The target was a periplasmic protein from Helicobacter.

Target sequence: MKKLAFVLAFWGFLGLDAKPFYTTYSQDIEIEGQRYTLVSQTSRDTPQGKPTTTCLKIERNGQILHAQFCMEAVGKADFAYKKNYVTLEFSGSLSEQVNRELYLTFKVVNGVFYLHQYSQQNYTYDAQGVKKILKTQIIYRQNRDDPHGENPITLDSLDGAYQDKLFAQCKENGYCM

Starting minibinder, 64 residues: MTDLEKLLEFLKYVPGGFRDVAIQIFNDPNLSKEEKEEKFDEILKYVDDEEDKKEYEKQAKKLL

Computed backbone of the complex, before any changes:
Amino acid sequence: MKKLAFVLAFWGFLGLDAKPFYTTYSQDIEIEGQRYTLVSQTSRDTPQGKPTTTCLKIERNGQILHAQFCMEAVGKADFAYKKNYVTLEFSGSLSEQVNRELYLTFKVVNGVFYLHQYSQQNYTYDAQGVKKILKTQIIYRQNRDDPHGENPITLDSLDGAYQDKLFAQCKENGYCM
Amino acid sequence: MTDLEKLLEFLKYVPGGFRDVAIQIFNDPNLSKEEKEEKFDEILKYVDDEEDKKEYEKQAKKLL
């Protein structure tokens, strides 16, 4: 009773956004003979004014391999992969007329997902519904920002604060606005 | 082979974050062939796999 009340109060305080998640997409991939299941889970409709949250869960052999990676203010995640590279694609709105798409590409080596590239596209639709790319920014690229591989970034270390840090470093280095 | 068919084949080798940019470049009436080639060469820097880089170059040449 005390533990349950404390847990509910704790999650109520820290988890104002601790809402149920629903699987929106799932894909099995095979990399170097190893099978992974990539699962996108999105928060259900939230109270007015609160952002949706979309999280990625990666399973290997039915077991959760990586801590859940989450992005706020994005509606869904899609996956693309080729050989040992996996790209996560997150779509969201910036304003009434402008959208963004976030791309995170990981190089998978021995079951570890290393951040290879992180980029953002801002786009809109014209009156005919044709997509128009307004701006593309490469926030992080391993061979540009860590060419000797001394500071590898993994999926497990890449939370929202780290993403903000990468964007701030990108701006400081003159690659981002 | 139609321009659309060539474009779809090329897009198989374009990194996911650049497919819509590649389409926009190809369809831009204000870019010369040389300017499109230069912009595709910039995208090539983001193709991670060496075999895919070779195929990207081959398909871009066929497309343009």

All structures and binding outcomes here were predicted by computation, and none was measured in an experiment.

Trial 1 was G17N, in a binder loop where the glycine made a backbone hydrogen bond to target Q121. The model rated the variant more likely to bind than the starting design, and it became the parent, the design on which further edits were made. N17 kept the backbone bond, added a hydrogen bond to target S119 and rested against target Y103, while the binder's F18 picked up a contact with target T136. The gain probably came from giving this position a small polar side chain that could reach partners on the target's strands.

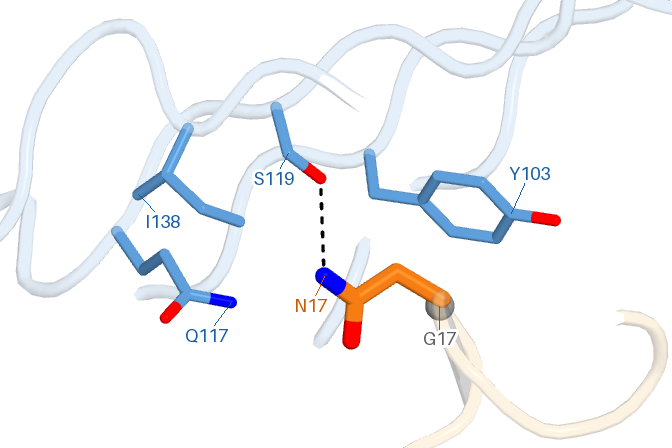
G17N beside target Y103, Q117, S119 and I138, with the old residue in gray, the new side chain in orange and target residues in blue. Throughout, dashed lines are the polar contacts of just the one model drawn; the text follows the consensus of the predictions, so the two can differ.

Trial 2 made the edit Y46A in the binder's third helix, where the tyrosine lay against target I138 and R141. Binding became far less likely by the model, so the parent stayed as it was. The variant could not be placed on the target with confidence. A tyrosine ring can cover both a branched hydrocarbon and the long stem of an arginine, and alanine's methyl group was presumably too small to do either.

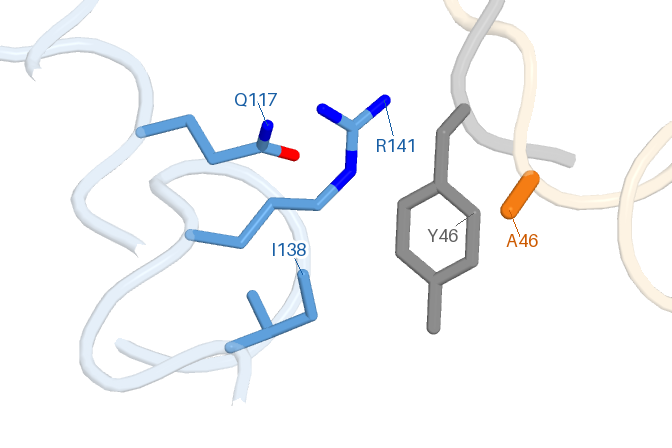
Y46A laid onto the parent's pose, near target Q117, I138 and R141.

In trial 3, F18V changed the binder loop residue that sat on target T136 and I138. This variant was predicted to be much less likely to bind than the parent. No reliable complex emerged, which left no new contacts to inspect. Valine is still hydrophobic, but it is shorter and branches close to the backbone, so the likely loss was the reach and broad face of the ring.

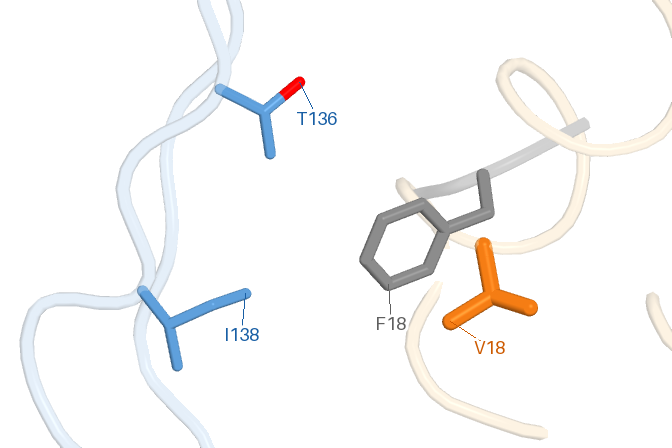
F18V with target T136 and I138.

Trial 4 tested K45M in the third helix, at a binder lysine that only grazed target R141. The predicted chance of binding fell steeply, and the edit was dropped. The model did not settle on a bound arrangement, and so faint an original contact did not explain the fall. Trading a charged side chain for a hydrophobic one may have affected the binder itself, though that is a guess.

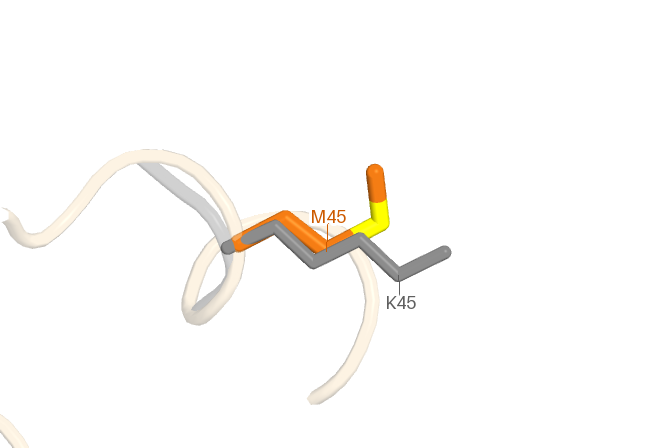
K45M on the binder, with no target residue near enough to be drawn.

Trial 5 was G16P, at a binder loop glycine that just brushed target Y103. By the model, the variant was far more likely to bind, and it became the parent, now carrying both G16P and G17N. P16 nestled against target A80 and T87, and the binder's Y13 gained a contact with target K82. Proline offers a compact nonpolar ring and restricts a backbone that glycine leaves very flexible. It may therefore have both filled space and held the loop nearer its bound shape.

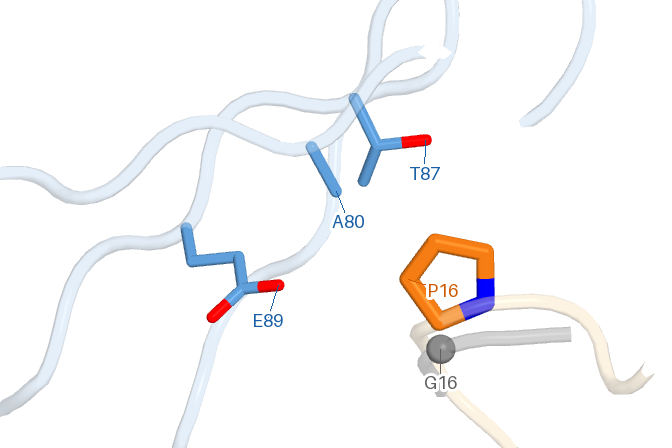
G16P next to target A80, T87 and E89.

Trial 6 brought N17L. In the current parent, this asparagine touched target Y103, hydrogen bonded to target Q117 and S119, and made the backbone bond to target Q121. The leucine variant came out much less likely to bind in the prediction, and N17 stayed. L17 retained the backbone bond and contacted target Y103, S119, T136 and I138, but the hydrogen bonds to Q117 and S119 were gone. Next door, binder P16 traded target A80 for Y103. Extra nonpolar contact apparently could not make up for depriving the target's polar groups of a partner and disturbing the loop's fit.

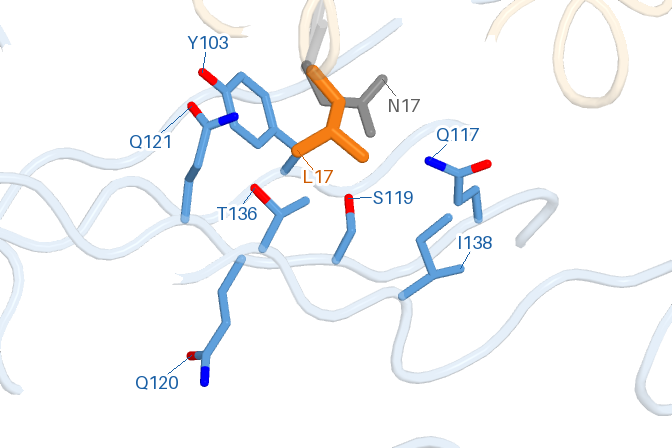
N17L among target Y103, Q117, S119, Q121, T136 and I138.

For trial 7, the edit was Q24M in the binder's second helix. The glutamine leaned on target I133 and formed a hydrogen bond to that residue's backbone. The model judged the variant less likely to bind, and the parent was retained. M24 still touched I133 but lacked the hydrogen bond. Since the two side chains are of similar size, the missing amide was the likeliest cause.

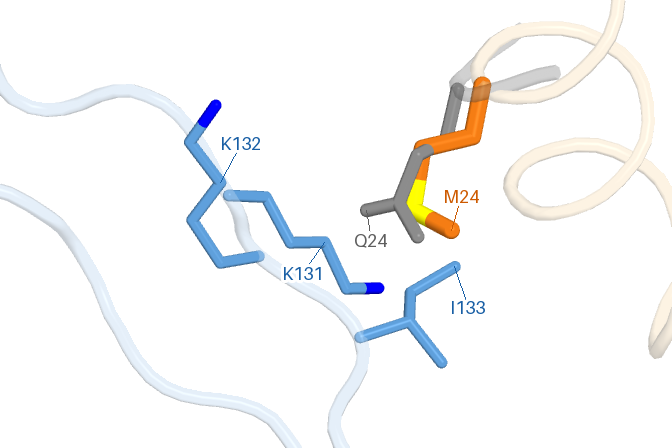
Q24M alongside target K131, K132 and I133.

Trial 8 put Y13E into the binder's first helix, where the tyrosine rested on target K82. The result was a design far less likely to bind than the parent, by the model. It had no dependable placement on the target. A glutamate might in principle pair with a lysine, but the outcome suggested that the ring mattered more, whether for covering the lysine's hydrocarbon chain or for supporting the binder's own fold.

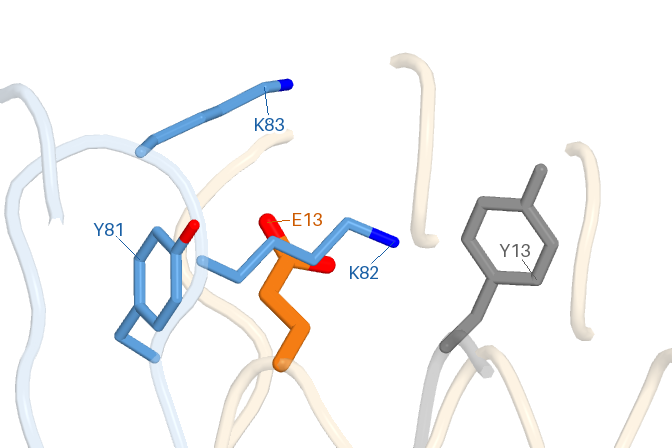
Y13E superimposed on the parent's pose, with target Y81, K82 and K83.

Trial 9 was D52N, in the binder's fourth helix. The aspartate lay against target K82 and formed salt bridges with both K82 and K83. Binding was predicted to be much less likely than for the parent, and the model gave no trustworthy complex. Asparagine has nearly the shape of aspartate without the charge, which pointed to the attraction to this lysine pair as the important loss.

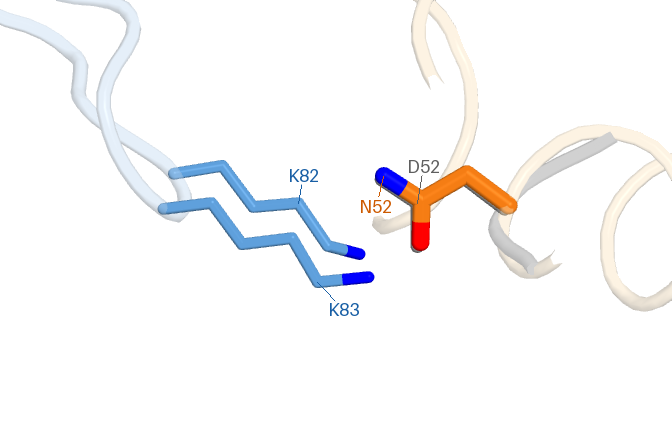
D52N laid onto the parent's pose, beside target K82 and K83.

Trial 10 tried D52E on the same binder aspartate, the one bridging target K82 and K83. The model found this variant far less likely to bind as well, so D52 remained. Again the bound arrangement was uncertain. Glutamate keeps the charge but carries it one carbon farther out. Taken together, the two edits suggested that this position needed both a negative charge and aspartate's short reach.

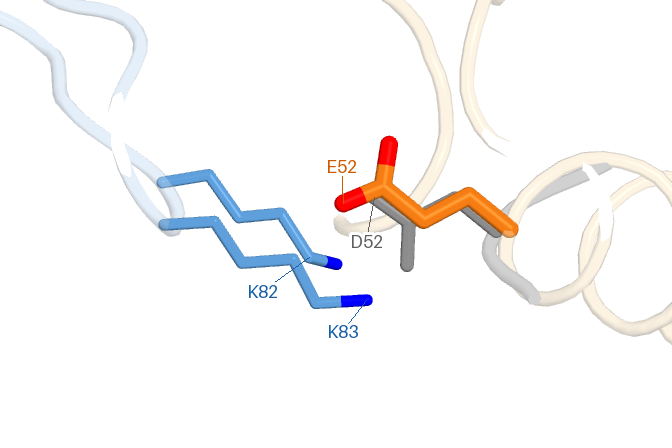
D52E overlaid on the parent's pose, with target K82 and K83.

In trial 11, D49Q altered a binder loop aspartate that touched target K83 and made a salt bridge with it. The variant was less likely to bind by the model and was not kept. Q49 hydrogen bonded to K83 and contacted both it and target Y85, while binder Y13 and D52 no longer packed against target K82. A neutral hydrogen bond was probably a poor substitute for the charge pair, and the looser fit around K82 may have added to the cost.

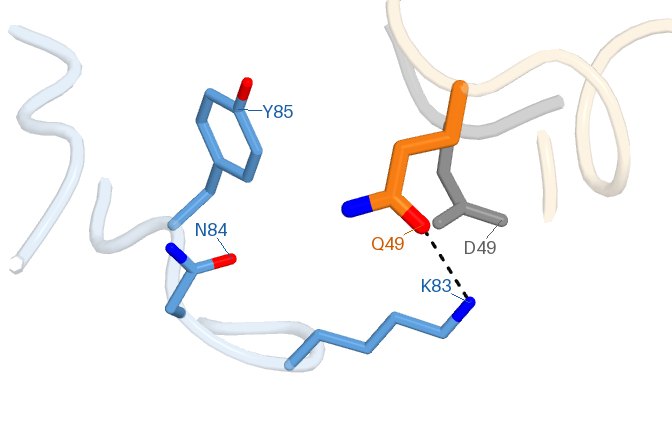
D49Q near target K83, N84 and Y85.

Trial 12 was P16Q, replacing the binder proline that sat against target A80 and T87. The model rated binding less likely, and the parent kept its proline. Q16 held on to both contacts, reached target E89 and Y103, and hydrogen bonded to E89. Elsewhere, binder Y13 and D52 lost their packing against target K82. Touching more of the target locally did not help, which fitted the idea that much of proline's value lay in shaping the loop.

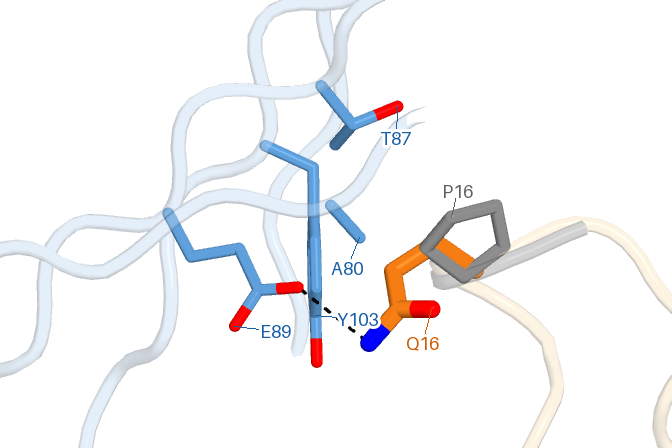
P16Q with target A80, T87, E89 and Y103.

Trial 13 made the edit Y46Q, at the binder tyrosine that covered target I138 and R141. By the model, the chance of binding dropped sharply, and Y46 stayed. Q46 contacted R141 and hydrogen bonded to it, but the I138 contact was lost, as was the backbone bond from binder N17 to target Q121. Along with the alanine result, this implied that the position needed a large ring spanning both target residues, perhaps also to keep the rest of the binder seated.

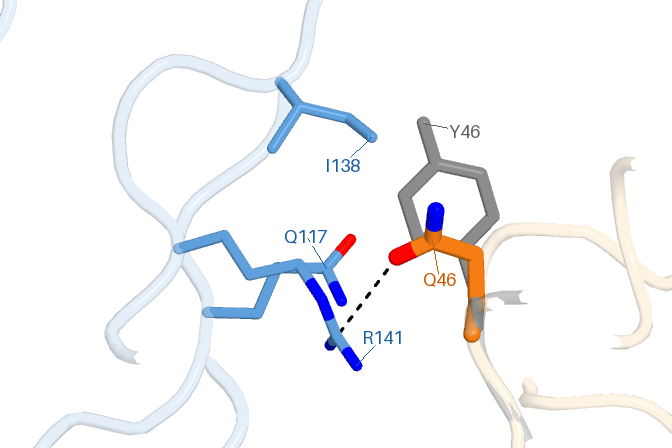
Y46Q beside target Q117, I138 and R141.

In trial 14, F18N changed the binder loop phenylalanine that rested on target T136 and I138. The model made this variant far less likely to bind than the parent, so F18 was kept. The variant could not be positioned reliably on the target. Asparagine is smaller and polar, but since the hydrophobic valine had also fared badly, the likely common cause was the loss of the large ring.

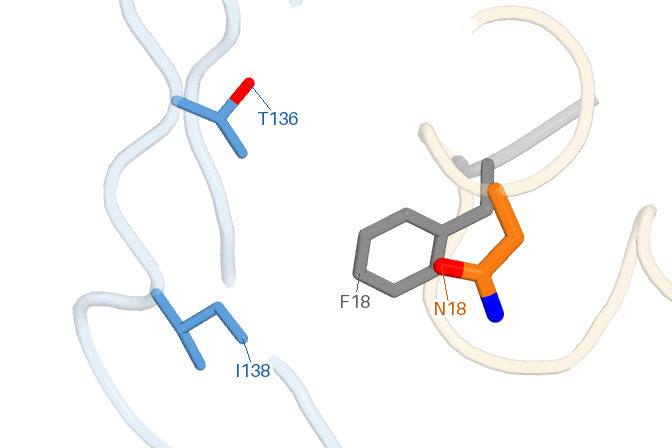
F18N with target T136 and I138.

Trial 15 tested K45N, at the third-helix binder lysine that made only glancing contact with target R141. The variant was predicted to be about as likely to bind as the parent, and the edit was not carried forward. N45 likewise only skimmed R141. The positive charge therefore seemed dispensable. The contrast with methionine might reflect a preference for a polar residue here, but the contacts did not account for it.

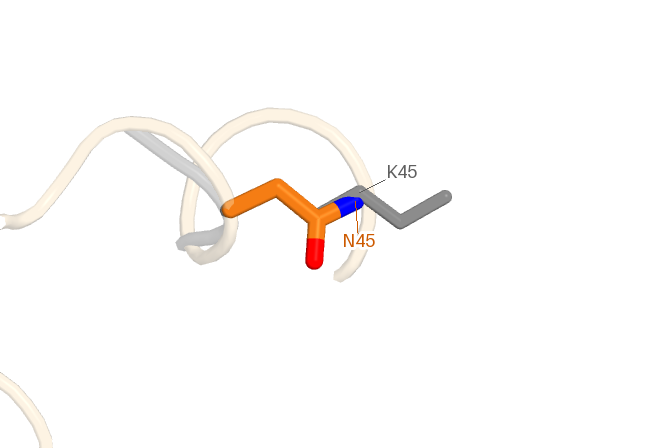
K45N on the binder, with no target residue close enough to be drawn.

The best design overall carried G16P and G17N. By the model it was far more likely to bind than the starting design, and its interface was predicted with confidence.

Final sequence: MTDLEKLLEFLKYVPPNFRDVAIQIFNDPNLSKEEKEEKFDEILKYVDDEEDKKEYEKQAKKLL

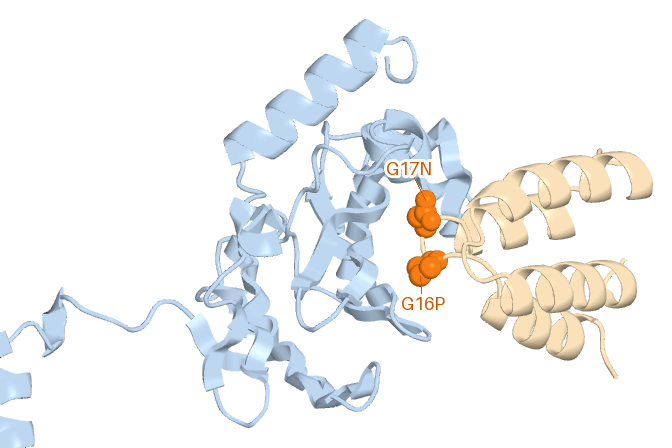
The whole final complex, with the target in pale blue, the binder in pale orange, and the side chains of binder P16 and N17 as orange spheres.

Against this target, the predictions favored a binder loop with a rigid, compact proline at 16 against target A80 and T87, followed by a small amide at 17 bonding to target Q117 and S119. They favored aromatic rings at binder positions 18 and 46, which shared target I138, and at 13, against target K82. In the model, the target's K82 and K83 were best met by aspartates at binder 49 and 52, and the backbone of target I133 by the hydrogen bond from binder Q24. Other modelled contacts went untested, including the salt bridges from binder D20 and D48 to target K131 and R141, respectively.

The predictions argued against swapping the aromatic rings for smaller side chains, replacing the hydrogen-bonding amides with hydrophobic ones, neutralizing binder D49 or D52, and lengthening D52 even with its charge intact. At binder position 45 they tolerated asparagine but strongly disfavored methionine.